Mutational analysis of a minibinder against limonene-1,2-epoxide hydrolase

The target was limonene-1,2-epoxide hydrolase from Tsukamurella.

Target sequence: MNNSPLWSPHDVAERFVEALGSGDFEIAEQLLAKDVVYTRTSWRTLRGRRAVSRNFRRHEHSRVQLHSVLISATADDAIALTERVTSLVYGPLRLQFWVCARFDVRDGRIVAWRDYFDFLDIAKAAARALAGAVYAPVRPELPRAAV

Starting binder sequence: SKLSAQIITVKVKLKDGSEHTVNVVAIMREDDNGTRIYILLFFDEEGYGIGISLVVLDKDGNVIDMADLARGEEPSEERVKEARKLVIEILKKQ

Predicted structure:
């Protein structure tokens, strides 16, 4: 692990997505700025590290597993853009969908996080999850991780 | 097995006396033994998502499994929990 205080936006975003996907929620929380703003399409904005962390840390005590696979990332000196596949897994059900995200990074911490997916994406993922629970061969596969 | 979807609107009263309308999109598969597996998408009065739940009913309408799949940024756990109770009672009668 690089302990440099000058982590690039690319490295911060990549680590954040990896931490969320592996359940390393303490690491994910540490990458957030105190005043971070998290917006998801069709959901109300969460403000502050505490609120954002509480949202994803609820998976620590749940039988619902959060998985995430980073597909691609690009960044400049301040902003990282990522593409990932997120899965919520509960028993035979896998609710899986694509997410594009923007991360604004300042001083090695995420100050803004915007996830782009809407409720139609979730409804389609729900239909596939339900079909997959009955007909396992129709279950969507996670794509290979990309650079 | 069949996939179906329906929209259910419920009014909930919270312990503080406040009243809220919750719109619920219920996506369901019924398996061959009559088990119904629901994914419920909960929306507030302004159309923002406030929760996603799994509910499984057996052929007799008993809840045999339930889980929160996702939570919104302004969820009253009470609001979603109360809405889910009302929705389950409606779904049991179908």
């Amino acid at each position: 692990m690089n302990n440099s205080p000058l982590w690039s936006p690319h490295d911060v975003a990549e680590r954040f997505v990896e931490a969320l996907g592996s359940g390393d929620f303490e690491i994910a929380e540490q990458l957030l700025a105190k005043d971070v703003v998290y917006t998801r399409t069709s959901w109300r904005t969460l403000r502050g590290r505490r609120a954002v962390s509480r949202n994803f840390r609820r998976h620590e005590h749940s039988r619902v597993q959060l998985h995430s696979v980073l597909i691609s990332a690009t960044a400049d000196d301040a902003i990282a853009l990522t593409e990932r596949v997120t899965s919520l897994v509960y028993g035979p059900l896998r609710l899986q969908f694509w997410v594009c995200a923007r991360f604004d990074v300042r001083d090695g911490r995420i100050v803004a996080w915007r996830d782009y997916f809407d409720f139609l994406d979730i409804a389609k993922a729900a239909a596939r999850a339900l079909a997959g629970a009955v007909y396992a061969p129709v279950r969507p596969e996670l794509p290979r991780a990309a650079v | 097995s069949k996939l179906s979807a329906q929209i259910i609107t419920v009014k909930v009263k919270l312990k503080d006396g406040s009243e809220h309308t919750v719109n619920v999109v219920a996506i369901m598969r019924e398996d061959d033994n009559g088990t119904r597996i629901y994914i419920l998408l909960f929306f507030d009065e302004e159309g923002y998502g406030i929760g996603i739940s799994l509910v499984v009913l057996d052929k007799d309408g008993n809840v045999i499994d339930m889980a929160d799949l996702a939570r919104g940024e302004e969820p009253s756990e009470e609001r979603v929990k109360e809405a889910r109770k009302l929705v389950i009672e409606i779904l049991k009668k179908q």

All structures and outcomes described here were predicted computationally, and none was measured.

The first mutant carried G49M. Binder Gly49, in a loop, formed a backbone-to-backbone hydrogen bond with target Ser42. The mutation was predicted to strengthen binding. Met49 kept the bond and packed against target Ser42, Trp43 and Phe119, while binder Leu41 gained contact with target Ile122. The flexible, nonpolar side chain probably covered an aromatic patch that glycine had left open. This mutant became the baseline, the design on which further mutants were built and against which they were compared.

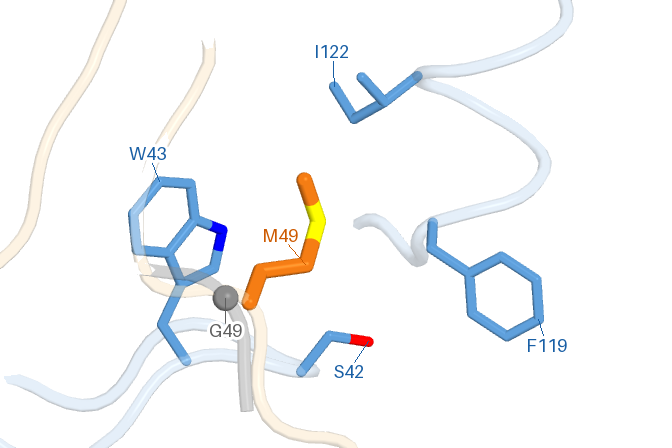
G49M, with the old residue in gray, the new side chain in orange and target Ser42, Trp43, Phe119 and Ile122 in blue. Dashes in these pictures mark polar contacts in a single prediction; a bond that most other predictions lack is treated as absent in the text.

E46D shortened a binder loop residue that formed a salt bridge with target Arg44. In the modelled complex, the mutant bound about as favorably as the baseline and was not kept. Asp46 preserved the bridge, suggesting that either acid could reach the arginine.

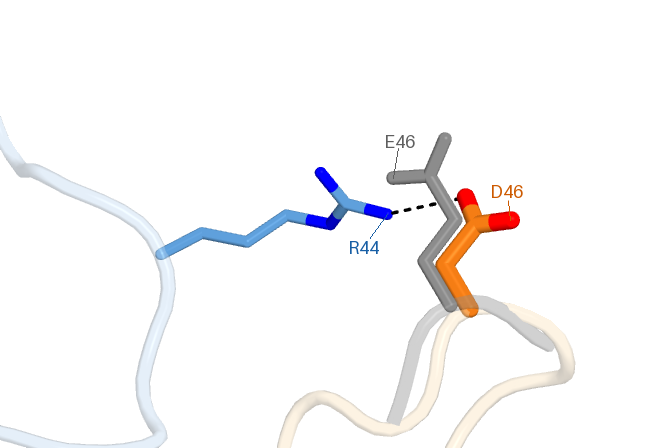
E46D beside target Arg44.

R29V and A67F were introduced together. Arg29, on binder strand 2, hydrogen-bonded to the backbone of target Leu130 and touched Leu130 and Val134; Ala67, on strand 5, lay against target Tyr90. Predicted affinity was compromised, and the pair was dropped. Val29 retained the packing but lost the hydrogen bond, while Phe67 contacted target Arg63, Val64 and Tyr90. Binder Leu3, Ile39 and Asp65 also lost packing contacts. The missing bond or displacement by the bulky ring could have been responsible, but the two were not separated.

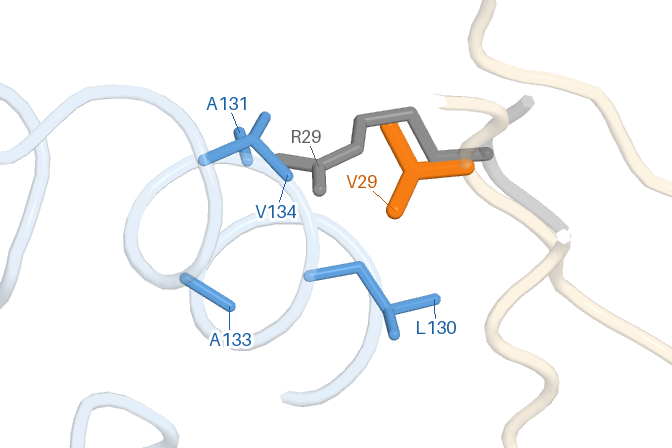
R29V with target Leu130, Ala133 and Val134.

I39M replaced a residue on binder strand 3 that touched target Leu93, Ala126 and Leu130. Affinity was expected to stay about level, so Ile39 remained. Methionine exchanged target Leu93 for Leu95 and kept the other partners, apparently offering equivalent hydrophobic coverage.

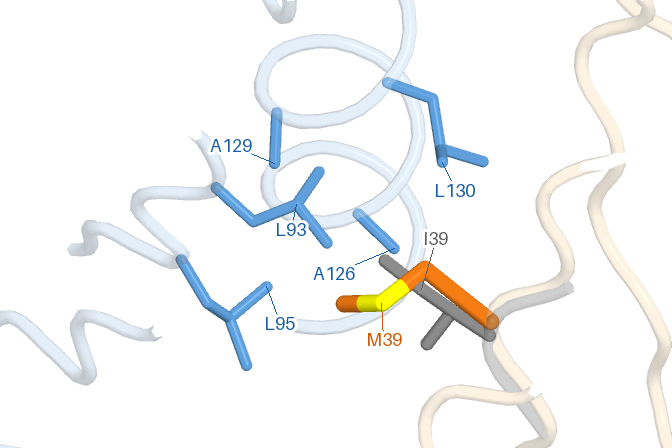
I39M among target Leu93, Leu95, Ala126 and Leu130.

The next mutant combined L41V and D68L. Leu41, on binder strand 3, packed against target Ile122 and Ala123, whereas Asp68, on strand 5, only grazed target Val64. According to the prediction, the pair would make binding much weaker, and it was discarded. The binder could not be placed reliably on the target, so no new contacts could be assigned. Valine may have been too short to reach the target helix, or the loss of aspartate may have unsettled strand 5; neither mutation could be blamed individually.

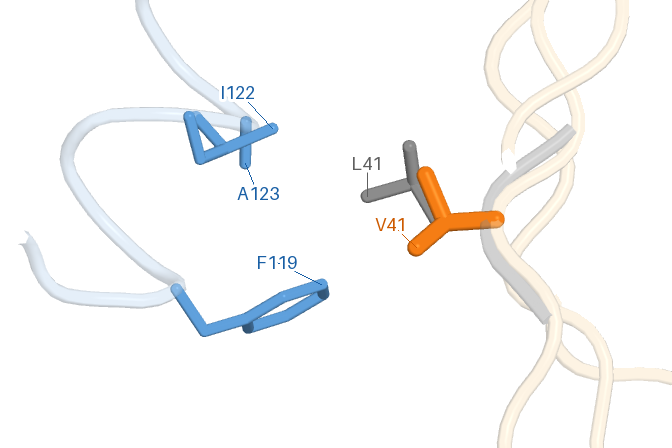
L41V with target Phe119, Ile122 and Ala123.

D31V altered a residue on binder strand 2 that had marginal contact with target Val134. In simulations, the mutant bound about as well as the baseline, which was retained. Val31 made no persistent contact, so its nonpolar surface presumably went unused.

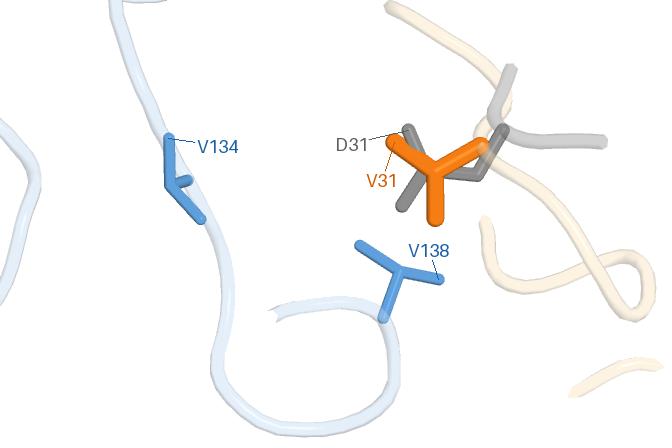
D31V near target Val134 and Val138.

G47H added a side chain to a binder loop position that just brushed target Ser42. Computed affinity was essentially unaltered, and Gly47 stayed. His47 found no stable partner, suggesting that added bulk in this loop helped only where it reached the target.

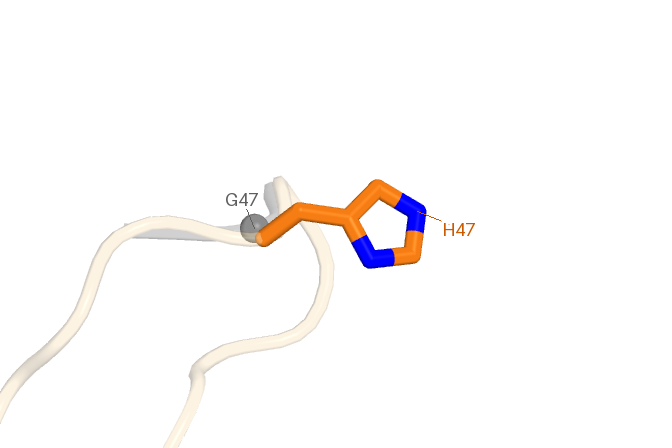
G47H, with no target residue near enough to be drawn.

R71P changed a residue on binder strand 5. Arg71 made a backbone hydrogen bond to target Asn55 and rested against target Arg58, bringing like charges together. The prediction was that affinity would hardly move, and the mutation was not adopted. Pro71 still touched Arg58 but lost the hydrogen bond, while binder Glu73 gained a salt bridge to target Arg40 and a hydrogen bond to Asn55. These gains and the relief of repulsion may have been offset by proline's lack of a backbone NH.

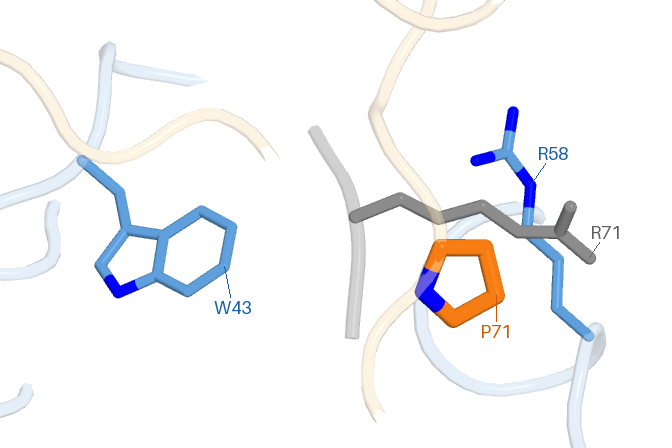
R71P with target Trp43 and Arg58.

I52V was paired with M66F. Ile52, on binder strand 4, contacted target Trp43, and Met66, on strand 5, scarcely reached target Tyr90. The pair was predicted to make little difference to binding and was set aside. Val52 still met Trp43 and Phe66 remained at the fringe of Tyr90, consistent with a largely unchanged interface.

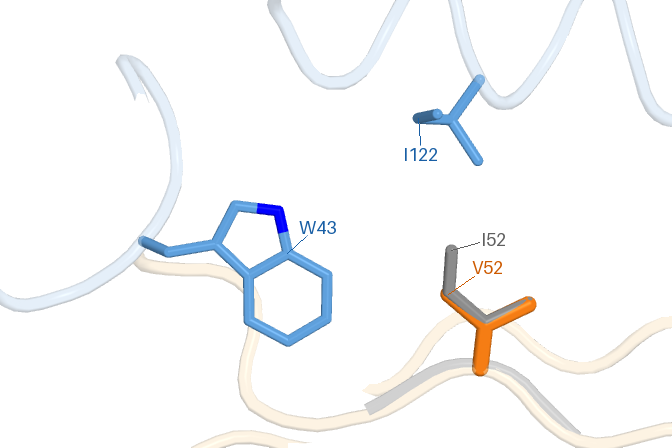
I52V with target Trp43 and Ile122.

Y48L replaced a binder loop residue lying against target Trp43 and Arg44. Modelled binding was about as favorable as that of the baseline, so Tyr48 was kept. Leu48 touched target Ser42 and Arg44, implying that an aliphatic side chain could stand in for the ring.

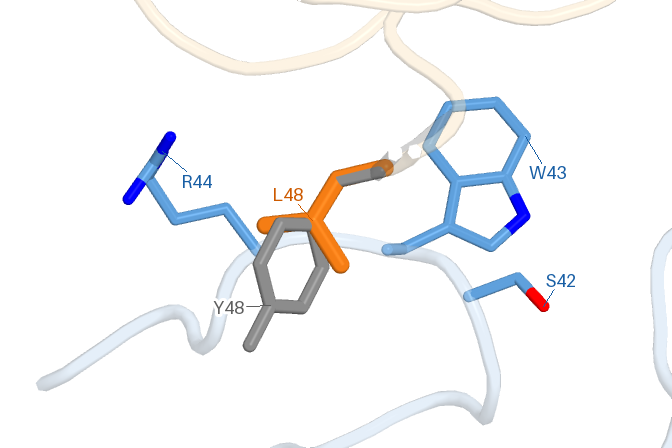
Y48L with target Ser42, Trp43 and Arg44.

M49L and A70V were tested jointly. Binder Met49 hydrogen-bonded to the backbone of target Ser42 and contacted Ser42, Trp43 and Phe119; Ala70, on binder strand 5, also touched Trp43. Predicted affinity was reduced, and neither mutation was retained. Leu49 no longer reached Phe119 but kept the other interactions, and Val70 remained against Trp43. Leucine's shorter reach was a plausible cause, although crowding by valine could not be excluded.

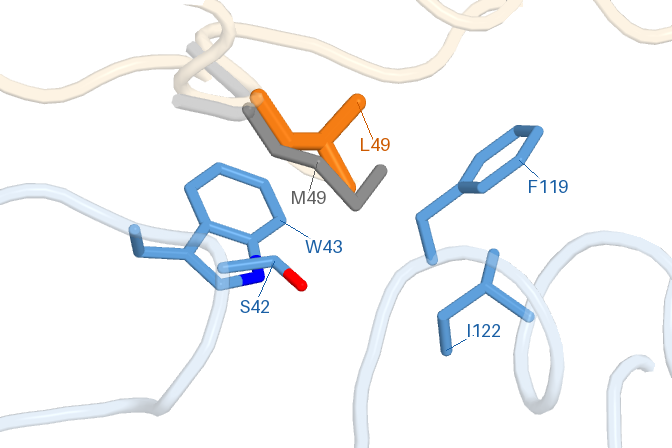
M49L with target Ser42, Trp43 and Phe119.

R71F replaced the binder arginine that sat against target Arg58 and bonded through its backbone to target Asn55. Affinity was expected to increase, and this mutant became the baseline, with G49M retained. Phe71 packed against Arg58 and made backbone hydrogen bonds to target Arg40 and Asn55, while the backbone of binder Gly72 also bonded to Asn55. Since proline had removed the charge without benefit, the gain probably came from placing a neutral ring beside the target arginine while leaving the backbone free to bond.

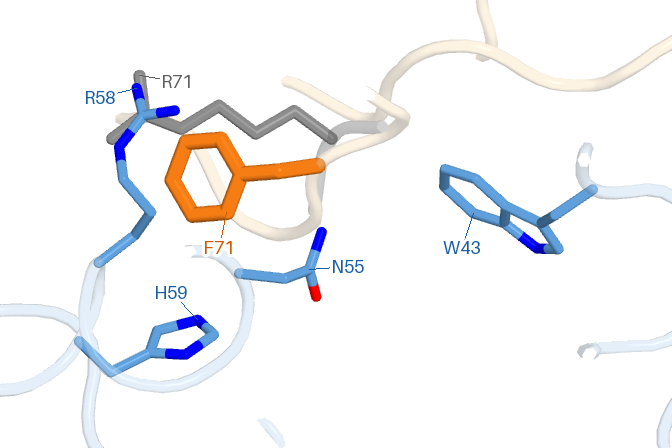
R71F with target Asn55, Arg58 and His59.

V25L and F43V changed residues on binder strands 2 and 3, both of which touched target Phe119. On this prediction, the pair would make binding stronger, and both mutations joined the baseline. Leu25 and Val43 still contacted Phe119, so the contacts alone did not explain the gain. Enlarging one side chain while shrinking the other may have improved the fit around the ring, but neither was tested alone.

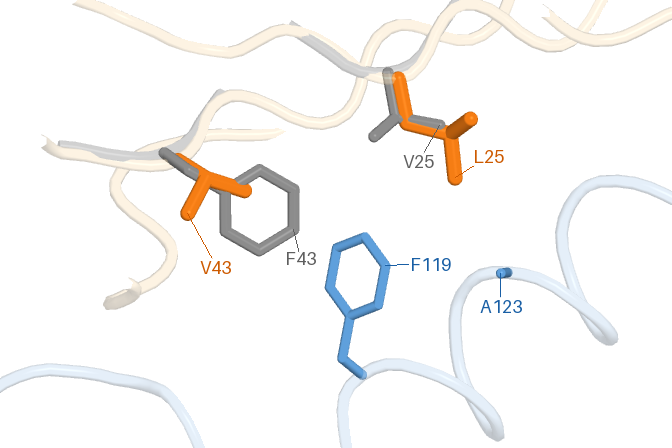
V25L and F43V with target Phe119 and Ala123.

D31E was combined with I37L. Binder Asp31 had no lasting target contact in this baseline, while Ile37, on binder strand 3, touched target Leu130 and Tyr135. In simulations, the mutant bound about as favorably as the baseline and was not carried forward. Leu37 kept both partners, and Glu31 hydrogen-bonded to the backbone of Tyr135. Such a peripheral bond may have done little more than replace one to water.

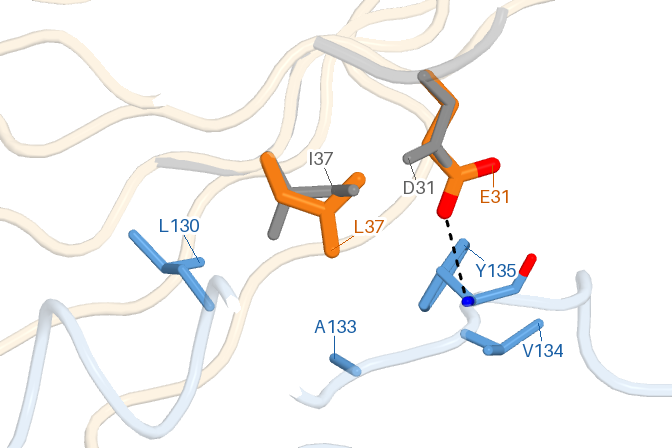
I37L and D31E with target Leu130, Val134 and Tyr135.

M49P substituted the binder loop methionine that bonded to the backbone of target Ser42 and packed against Ser42, Trp43 and Phe119. Computed affinity was impaired, so Met49 stayed. Pro49 touched Ser42 and Trp43 but lost the hydrogen bond and the Phe119 contact, and binder Ala70 parted from Trp43. Proline's short reach and missing NH probably both contributed.

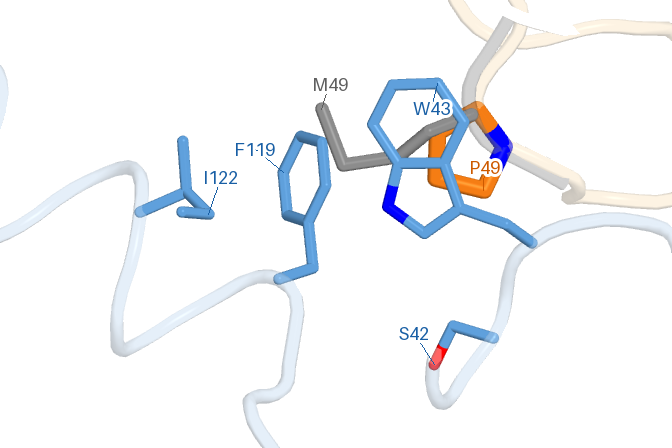
M49P with target Ser42, Trp43 and Phe119.

L69E changed a residue on binder strand 5 that rested on target Val64. Affinity was expected to decrease, and the mutation was rejected. Glu69 hydrogen-bonded to target His59 and contacted His59, Val64 and Leu88. Some contacts formed elsewhere, but binder Ala70, Gly72 and Glu73 lost theirs with target Trp43, Asn55 and Arg44, respectively. The cost of placing a charge among nonpolar residues, together with these shifts, probably outweighed the added interactions.

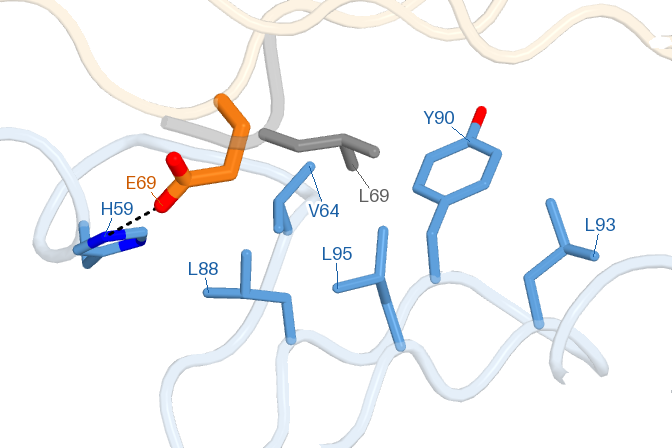
L69E with target His59, Val64 and Leu88.

F71H exchanged the ring of binder Phe71, which in this baseline touched target Arg58 and His59 and made backbone hydrogen bonds to target Arg40 and Asn55. Binding was predicted to be much the same, and Phe71 was retained. His71 lost only the His59 contact, suggesting that a ring against Arg58 and the backbone bonds were the features that mattered.

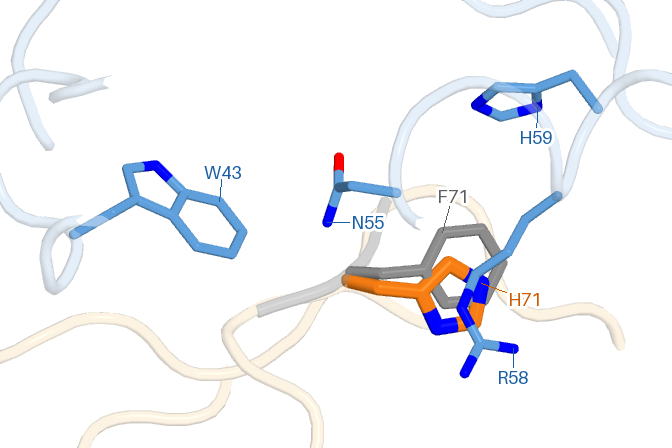
F71H with target Asn55, Arg58 and His59.

E46L replaced the binder loop glutamate that paired with target Arg44. In the modelled complex, the mutant bound about as well as the baseline, which was left unchanged. Leu46 lost the salt bridge and only skimmed Arg44. The bridge apparently contributed little, perhaps because binder Asp44 could pair with the same arginine.

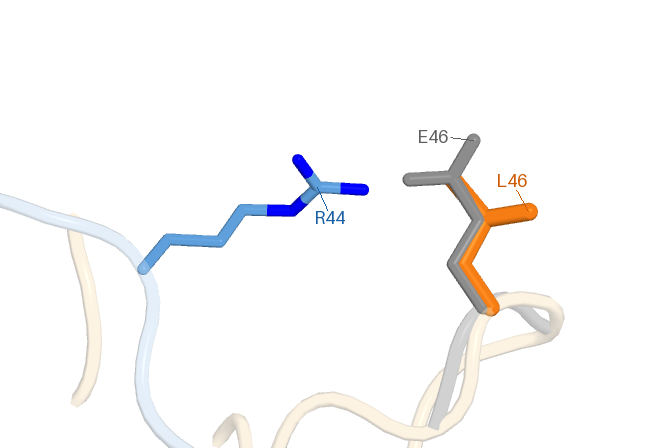
E46L beside target Arg44.

The best design overall carried V25L, F43V, G49M and R71F. Its predicted binding was far stronger than that of the starting design, and its interface was modelled with confidence.

Final binder sequence: SKLSAQIITVKVKLKDGSEHTVNVLAIMREDDNGTRIYILLFVDEEGYMIGISLVVLDKDGNVIDMADLAFGEEPSEERVKEARKLVIEILKKQ

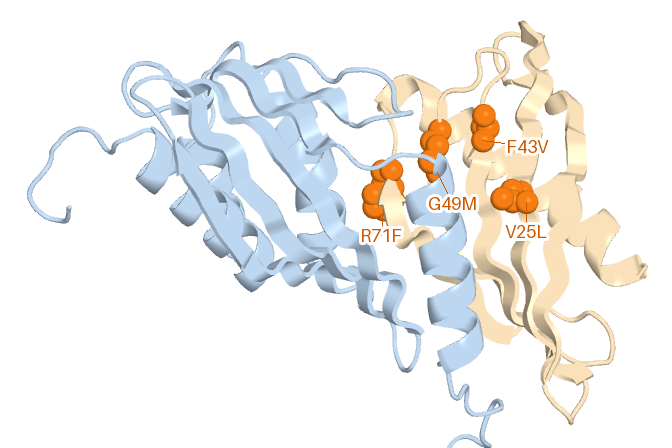
The final complex, with the target in pale blue, the binder in pale orange and side chains that differ from the start as orange spheres.

Taken together, the predictions favored a hydrophobic sheet face, formed by binder positions 25, 27, 37, 39, 41 and 43, against the target helix that includes Phe119 and Leu130, with Leu25 and Val43 preferred as a pair. At binder position 49 they favored a long, flexible, nonpolar side chain spanning target Trp43 and Phe119, with the backbone bonded to target Ser42. Position 71 was best served by an aromatic ring against target Arg58 and a backbone able to bond to target Arg40 and Asn55, and position 69 by leucine against target Val64. Binder positions 31, 46, 47 and 48 tolerated the mutations tried without benefiting. The predictions disfavored glycine or proline at 49, glutamate at 69, and the pairs R29V with A67F, M49L with A70V and, most strongly, L41V with D68L.